Engineer: The target is a bacterial 8-oxo-dGTP diphosphatase: MTTVTAAIIIHKGKVLITRRKLNDKYLPGKWEFPGGKVEQGETPEDCLVREIKEELDLNIKITQFFGESIYEYPFFKIKLLAFLAQPVSGKIKLNDHAEARWVEIKDLNFYDFAPADLPFVEKLLKLTT

The starting design is an 82-residue minibinder: NLKVEEVQRKLASMPEFLREMLGGISDAKIVAAMIEQFDEKYFDEQYEKYAKELKEKGEGHKLPALKKHMNELKELLKKASQ

Analyst: Every structure and outcome discussed here is a computed prediction, not a measurement.

Engineer: Binder A32, in helix 3, rests against target K37. Can the A32→Y variant out-bind its parent, the starting design?

Analyst: No, the prediction is a tie, so alanine stays. Tyrosine lies against the same K37, while a few contacts come and go elsewhere. The position seems to have room for a ring without gaining anything from it.

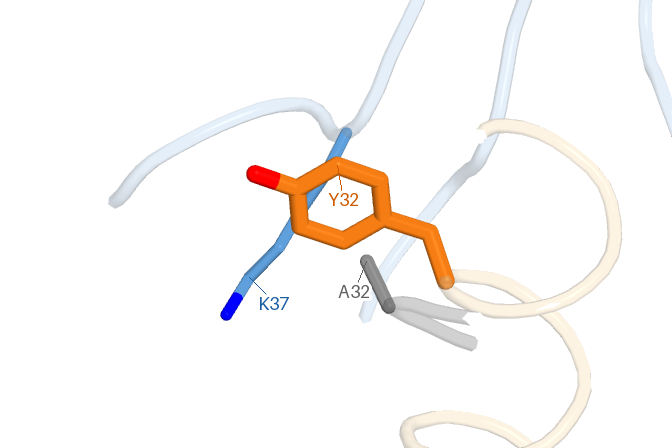
A32→Y beside target K37, with the old side chain gray, the new one orange and target residues blue. Here and below, any dashes link polar atoms that lie close in one sampled model; the description keeps to bonds found in a majority of the models.

Engineer: Binder Q37, in helix 3, touches target M1, T2 and F76, and hydrogen-bonds to T2 and the K77 backbone. Does Q37→I improve or worsen binding?

Analyst: It worsens predicted binding, and the variant cannot be placed reliably on the target. An isoleucine side chain cannot form hydrogen bonds, so losing the glutamine amide is the likely cost.

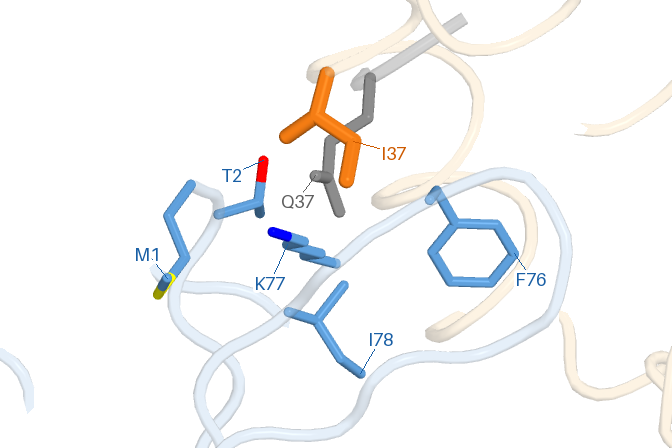
Q37→I with target M1, T2, F76, K77 and I78.

Engineer: Binder I25 sits in a loop, against target Y73 and F76. Is I25→L better, worse or a tie?

Analyst: Worse, by prediction, with no dependable pose to read contacts from. Leucine matches isoleucine in size and greasiness but branches farther from the backbone, which suggests that shape matters beside these two rings.

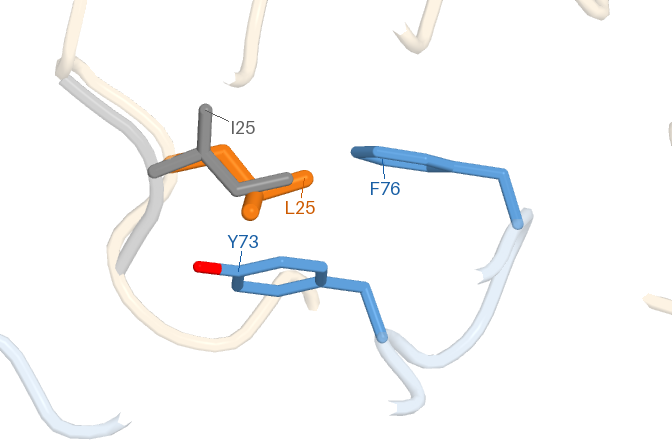
I25→L laid onto the parent's pose, with target Y73 and F76.

Engineer: Binder F43, in helix 4, leans on target F75. Is F43→V a gain-of-affinity substitution?

Analyst: No, predicted affinity drops sharply, and the binding arrangement becomes uncertain. Valine is probably too short to replace the contact between the rings, and it may also leave a gap in the binder's own packing.

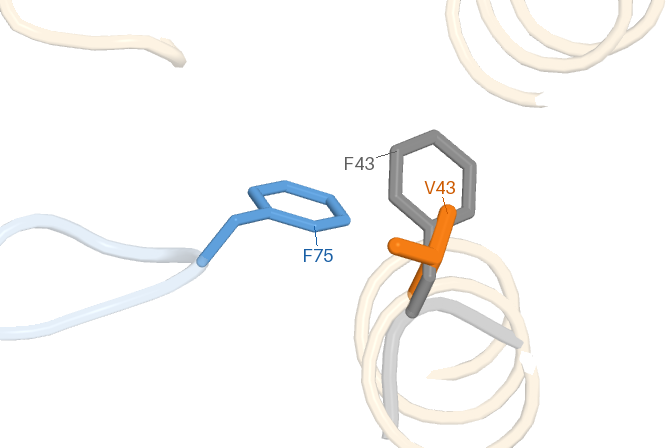
F43→V laid onto the parent's pose, with target F75.

Engineer: Its neighbor, binder Y42, also lies against target F75. How would Y42→K change the interaction?

Analyst: It is predicted to strengthen it, and this variant becomes the parent. The lysine only grazes F75. Elsewhere, binder K29 gains a salt bridge to target D117 and binder A28 meets target R20, although binder D27 nears the like-charged D117 and contacts with target Y26 and L27 disappear. The local contact doesn't explain the gain; a shift in how the binder sits might.

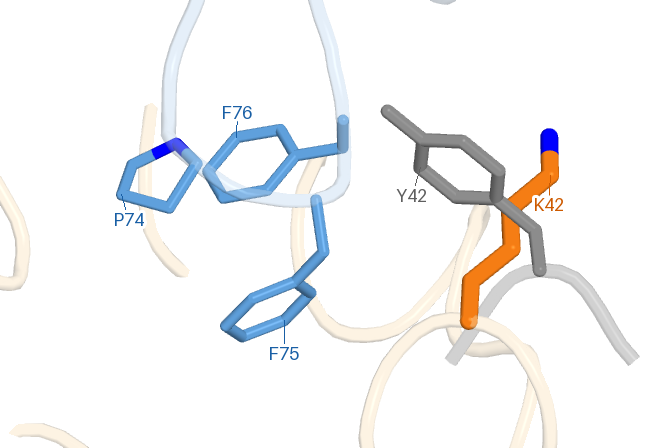
Y42→K with target P74, F75 and F76.

Engineer: Binder Q46, in helix 4, now touches target P74 and F75. Can Q46→A out-bind the parent?

Analyst: No, they tie in the prediction, and the parent is unchanged. Alanine still reaches both residues, though helix 3 loses a little contact with target T2 and F76. The glutamine amide appears dispensable here.

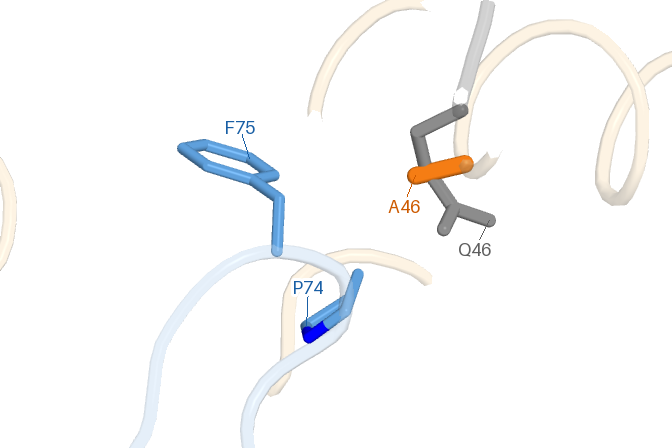
Q46→A with target P74 and F75.

Engineer: Binder D27, in the loop before helix 3, touches target E32 and lies close to target D117. Does D27→S improve or worsen binding?

Analyst: It improves predicted binding and is carried forward. Serine hydrogen-bonds to E32, and target R20 now meets binder Q8 instead of binder A28. The likely benefit is that a negative charge beside two acidic residues gives way to a neutral hydroxyl that can pair with one of them.

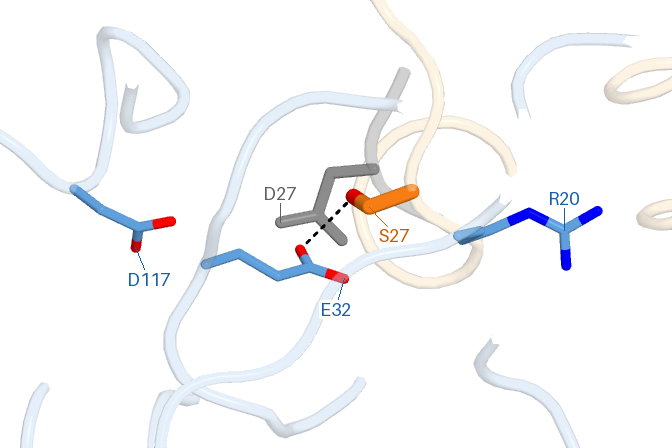
D27→S with target R20, E32 and D117.

Engineer: Binder A33, in helix 3, sits against target T2 and F76. Would you tag A33→M as better, worse or a tie?

Analyst: Worse, by a wide predicted margin, and no trustworthy complex emerges. Alanine probably lets the helix lie close to the target, leaving too little space for methionine even though it is hydrophobic and flexible.

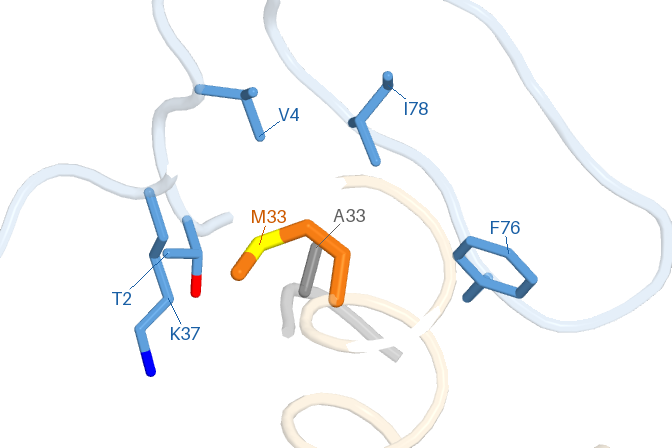
A33→M with target T2, V4, K37, F76 and I78.

Engineer: Take that same alanine, next to target T2 and F76. Does A33→K gain affinity?

Analyst: No, computed affinity is far lower, again without a settled pose. A positive charge near target K37 may hurt, but uncharged methionine also fares badly, so crowding is the simpler explanation for both.

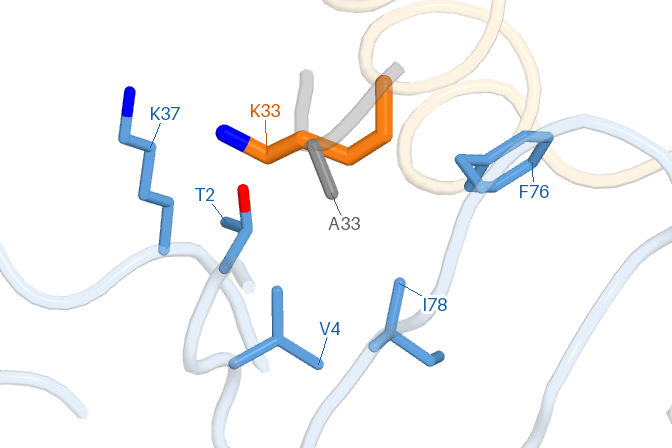
A33→K with target T2, V4, K37, F76 and I78.

Engineer: Binder loop residue G23 just brushes target Y73, P74 and P115, while binder Q46 touches target P74 and F75. How would G23→K + Q46→A change the interaction?

Analyst: The pair is expected to strengthen it, and both enter the parent. Lysine lies against Y73, plausibly using the hydrocarbon part of its side chain, and alanine keeps the P74 and F75 contacts. The earlier tie for Q46→A hints that lysine contributes, but that involves a different parent, so the credit stays with the pair.

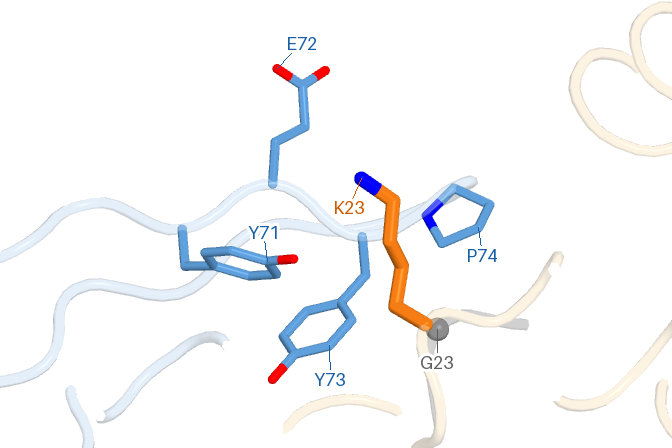
G23→K with target Y71, E72, Y73 and P74.

Engineer: Binder I30, in helix 3, nestles against target Y73 and F76. Can I30→L out-bind the parent?

Analyst: No, it is predicted to fall short. Leucine keeps Y73 but trades F76 for target I78. Among other shifts, binder K29 gains a hydrogen bond to the target T5 backbone and loses its salt bridge to target D117. The altered branching may nudge the helix into a less favorable position.

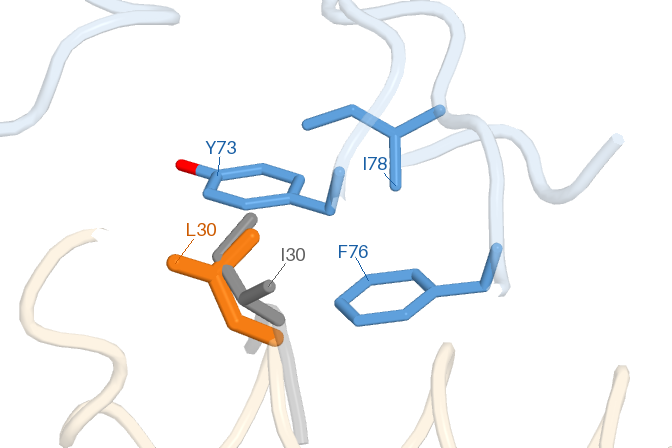
I30→L with target Y73, F76 and I78.

Engineer: Binder loop residue S26 makes only glancing contact with target R20, L22, G29 and K30. Does S26→I improve or worsen binding?

Analyst: It worsens modelled binding. Yet isoleucine reaches L22, binder K23 adds contacts with target Y71 and the E72 backbone, and binder A28 meets R20. These additions don't explain the loss. Perhaps a bulky, branched residue strains the loop.

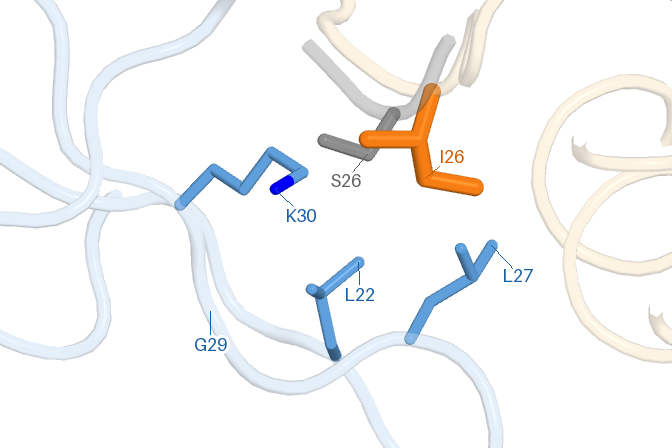
S26→I with target L22, L27, G29 and K30.

Engineer: Binder K29, in helix 3, runs along target V4, G35 and G36, forms salt bridges with E32 and D117, and hydrogen-bonds to the F33 backbone. Is K29→V better, worse or a tie?

Analyst: Far worse, according to the prediction. Valine still touches V4 and G36, but the salt bridges and hydrogen bond vanish. This acidic site seems to need lysine's combination of reach and positive charge.

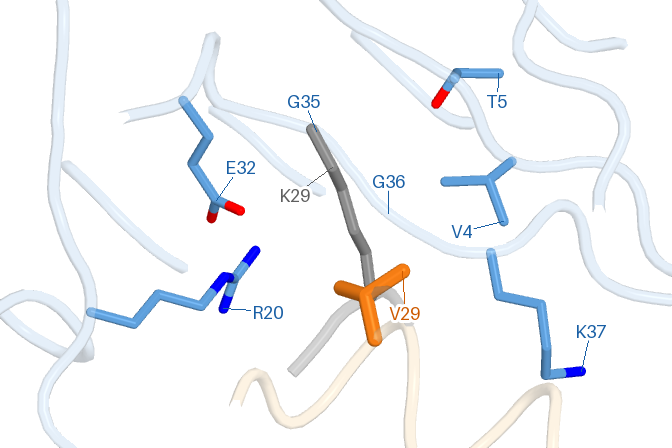
K29→V with target V4, T5, R20, E32, G35, G36 and K37.

Engineer: Back at binder I25, still against target Y73 and F76, is I25→W a gain-of-affinity substitution?

Analyst: No, it greatly reduces predicted affinity. Tryptophan touches target Y73, P74 and F75 but misses F76. Binder G24 gains a backbone hydrogen bond to Y73, while binder K23 leaves that ring and approaches the like-charged target K30. Since leucine also loses here, isoleucine's particular shape probably helps seat the loop.

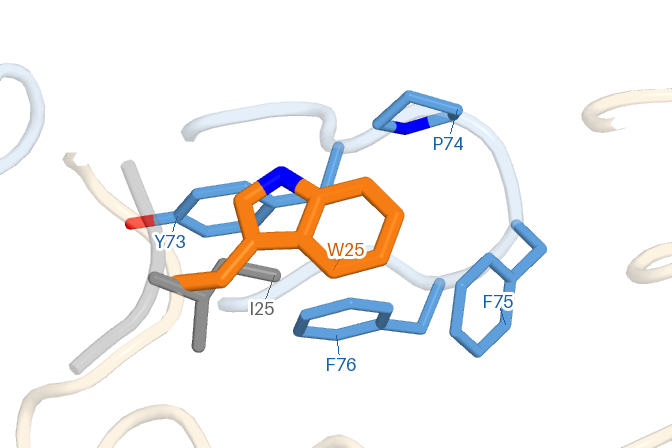
I25→W with target Y73, P74, F75 and F76.

Engineer: Binder Q37 retains its contacts with target M1, T2 and F76 and its hydrogen bonds to T2 and the K77 backbone. How would Q37→Y change the interaction?

Analyst: It is predicted to weaken it severely, leaving the binder's placement unclear. Tyrosine can hydrogen-bond, but its hydroxyl sits at the end of a large, rigid ring. Like isoleucine, it presumably cannot reproduce the way the amide links two stretches of the target.

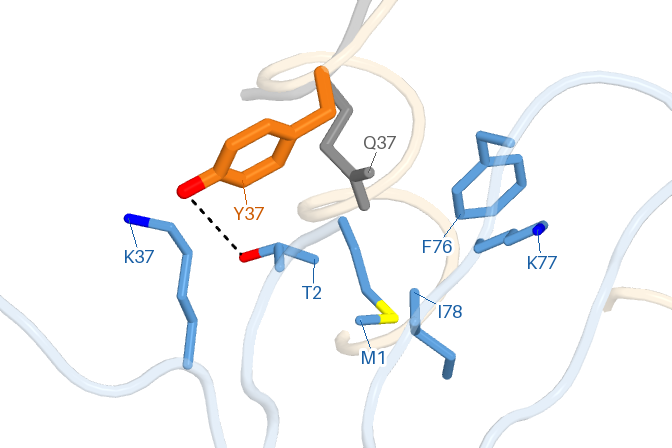
Q37→Y with target M1, T2, K37, F76, K77 and I78.

Engineer: Binder Q8, in helix 1, now only skims target R20 and L22. Can Q8→L out-bind the parent?

Analyst: Yes, in the prediction it can, and it becomes the new parent. Leucine settles against R20, which also gains a salt bridge from binder E5. Binder S26 now touches target G29 and hydrogen-bonds to the target K30 backbone. Leucine may cover the arginine's hydrocarbon stem and help those polar contacts line up.

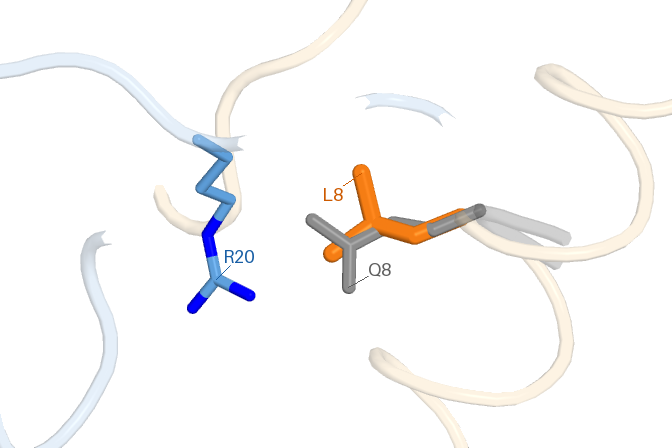
Q8→L with target R20.

Engineer: Binder K23 lies along target Y73. Does K23→F improve or worsen binding?

Analyst: It worsens predicted binding greatly. Phenylalanine keeps Y73 and adds target P74, while binder S26 loses target G29. Those small changes hardly account for so large a drop. A flexible side chain with a water-friendly tip may suit this loop better than a stiff ring.

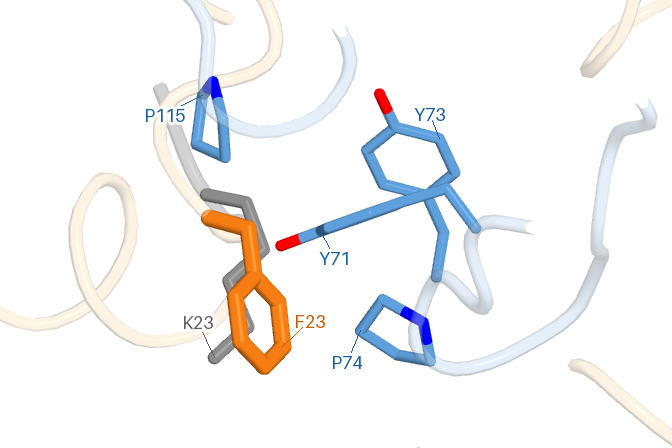
K23→F with target Y71, Y73, P74 and P115.

Engineer: Binder L8 rests on target R20. How do you tag L8→Y: better, worse or a tie?

Analyst: Worse, and the predicted loss is large. Tyrosine meets target L22 instead of R20, and binder S26 loses its contacts with target L22, G29 and the K30 backbone. The ring is probably too bulky for the spot leucine fills and disturbs the neighboring loop.

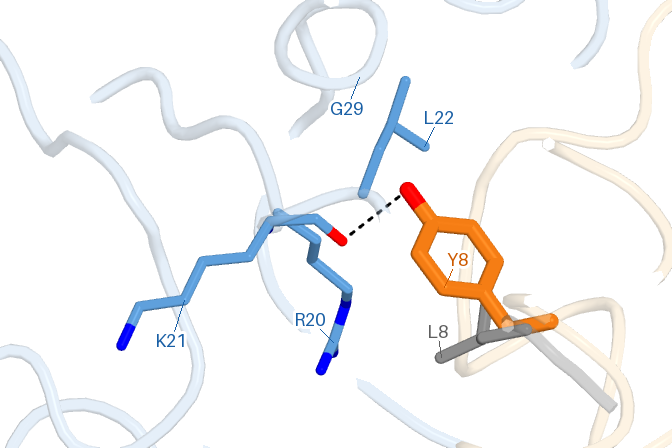
L8→Y with target R20, K21, L22 and G29.

Engineer: Which variant ranks highest overall?

Analyst: The one carrying Q8→L + G23→K + D27→S + Y42→K + Q46→A. It is predicted to bind far better than the starting design, and its interface is modelled with confidence.

Its sequence is: NLKVEEVLRKLASMPEFLREMLKGISSAKIVAAMIEQFDEKKFDEAYEKYAKELKEKGEGHKLPALKKHMNELKELLKKASQ

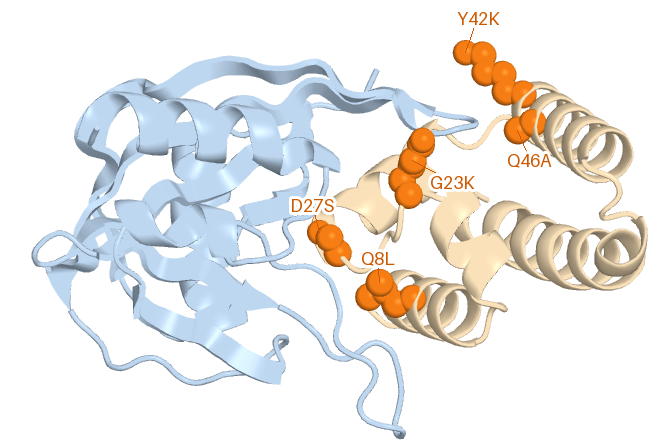
The whole final complex, with the target pale blue, the binder pale orange and side chains that differ from the start as orange spheres.

Engineer: What does this target want from a binder?

Analyst: The predictions favor two polar anchors on binder helix 3. Lysine at 29 reaches target E32 and D117, and glutamine at 37 links target T2 to the K77 backbone. Between them, binder position 33 does best as a small alanine. At binder position 27, which faces the same acidic patch as the lysine, a neutral hydrogen-bond donor is preferred to another acid.

They also favor closely fitted hydrophobic cover for target Y73, F75 and F76, supplied by binder I25, I30 and F43. Near target R20, a medium-sized leucine at binder position 8 fares best, accompanied by a salt bridge from binder E5, with a small serine at 26 in the nearby loop. Lysine is favored at binder position 42, for unclear reasons, and at 23 when paired with alanine at 46. Binder positions 32 and 46 each tolerate the one replacement tried.

The changes to avoid are long side chains at binder position 33, aromatic rings at 8, 23, 25 and 37, isoleucine at 26 or 37, and shortening 29 or 43 to valine. Even exchanging isoleucine for leucine at 25 or 30 lowers predicted binding, so shape appears to matter here as well as hydrophobicity.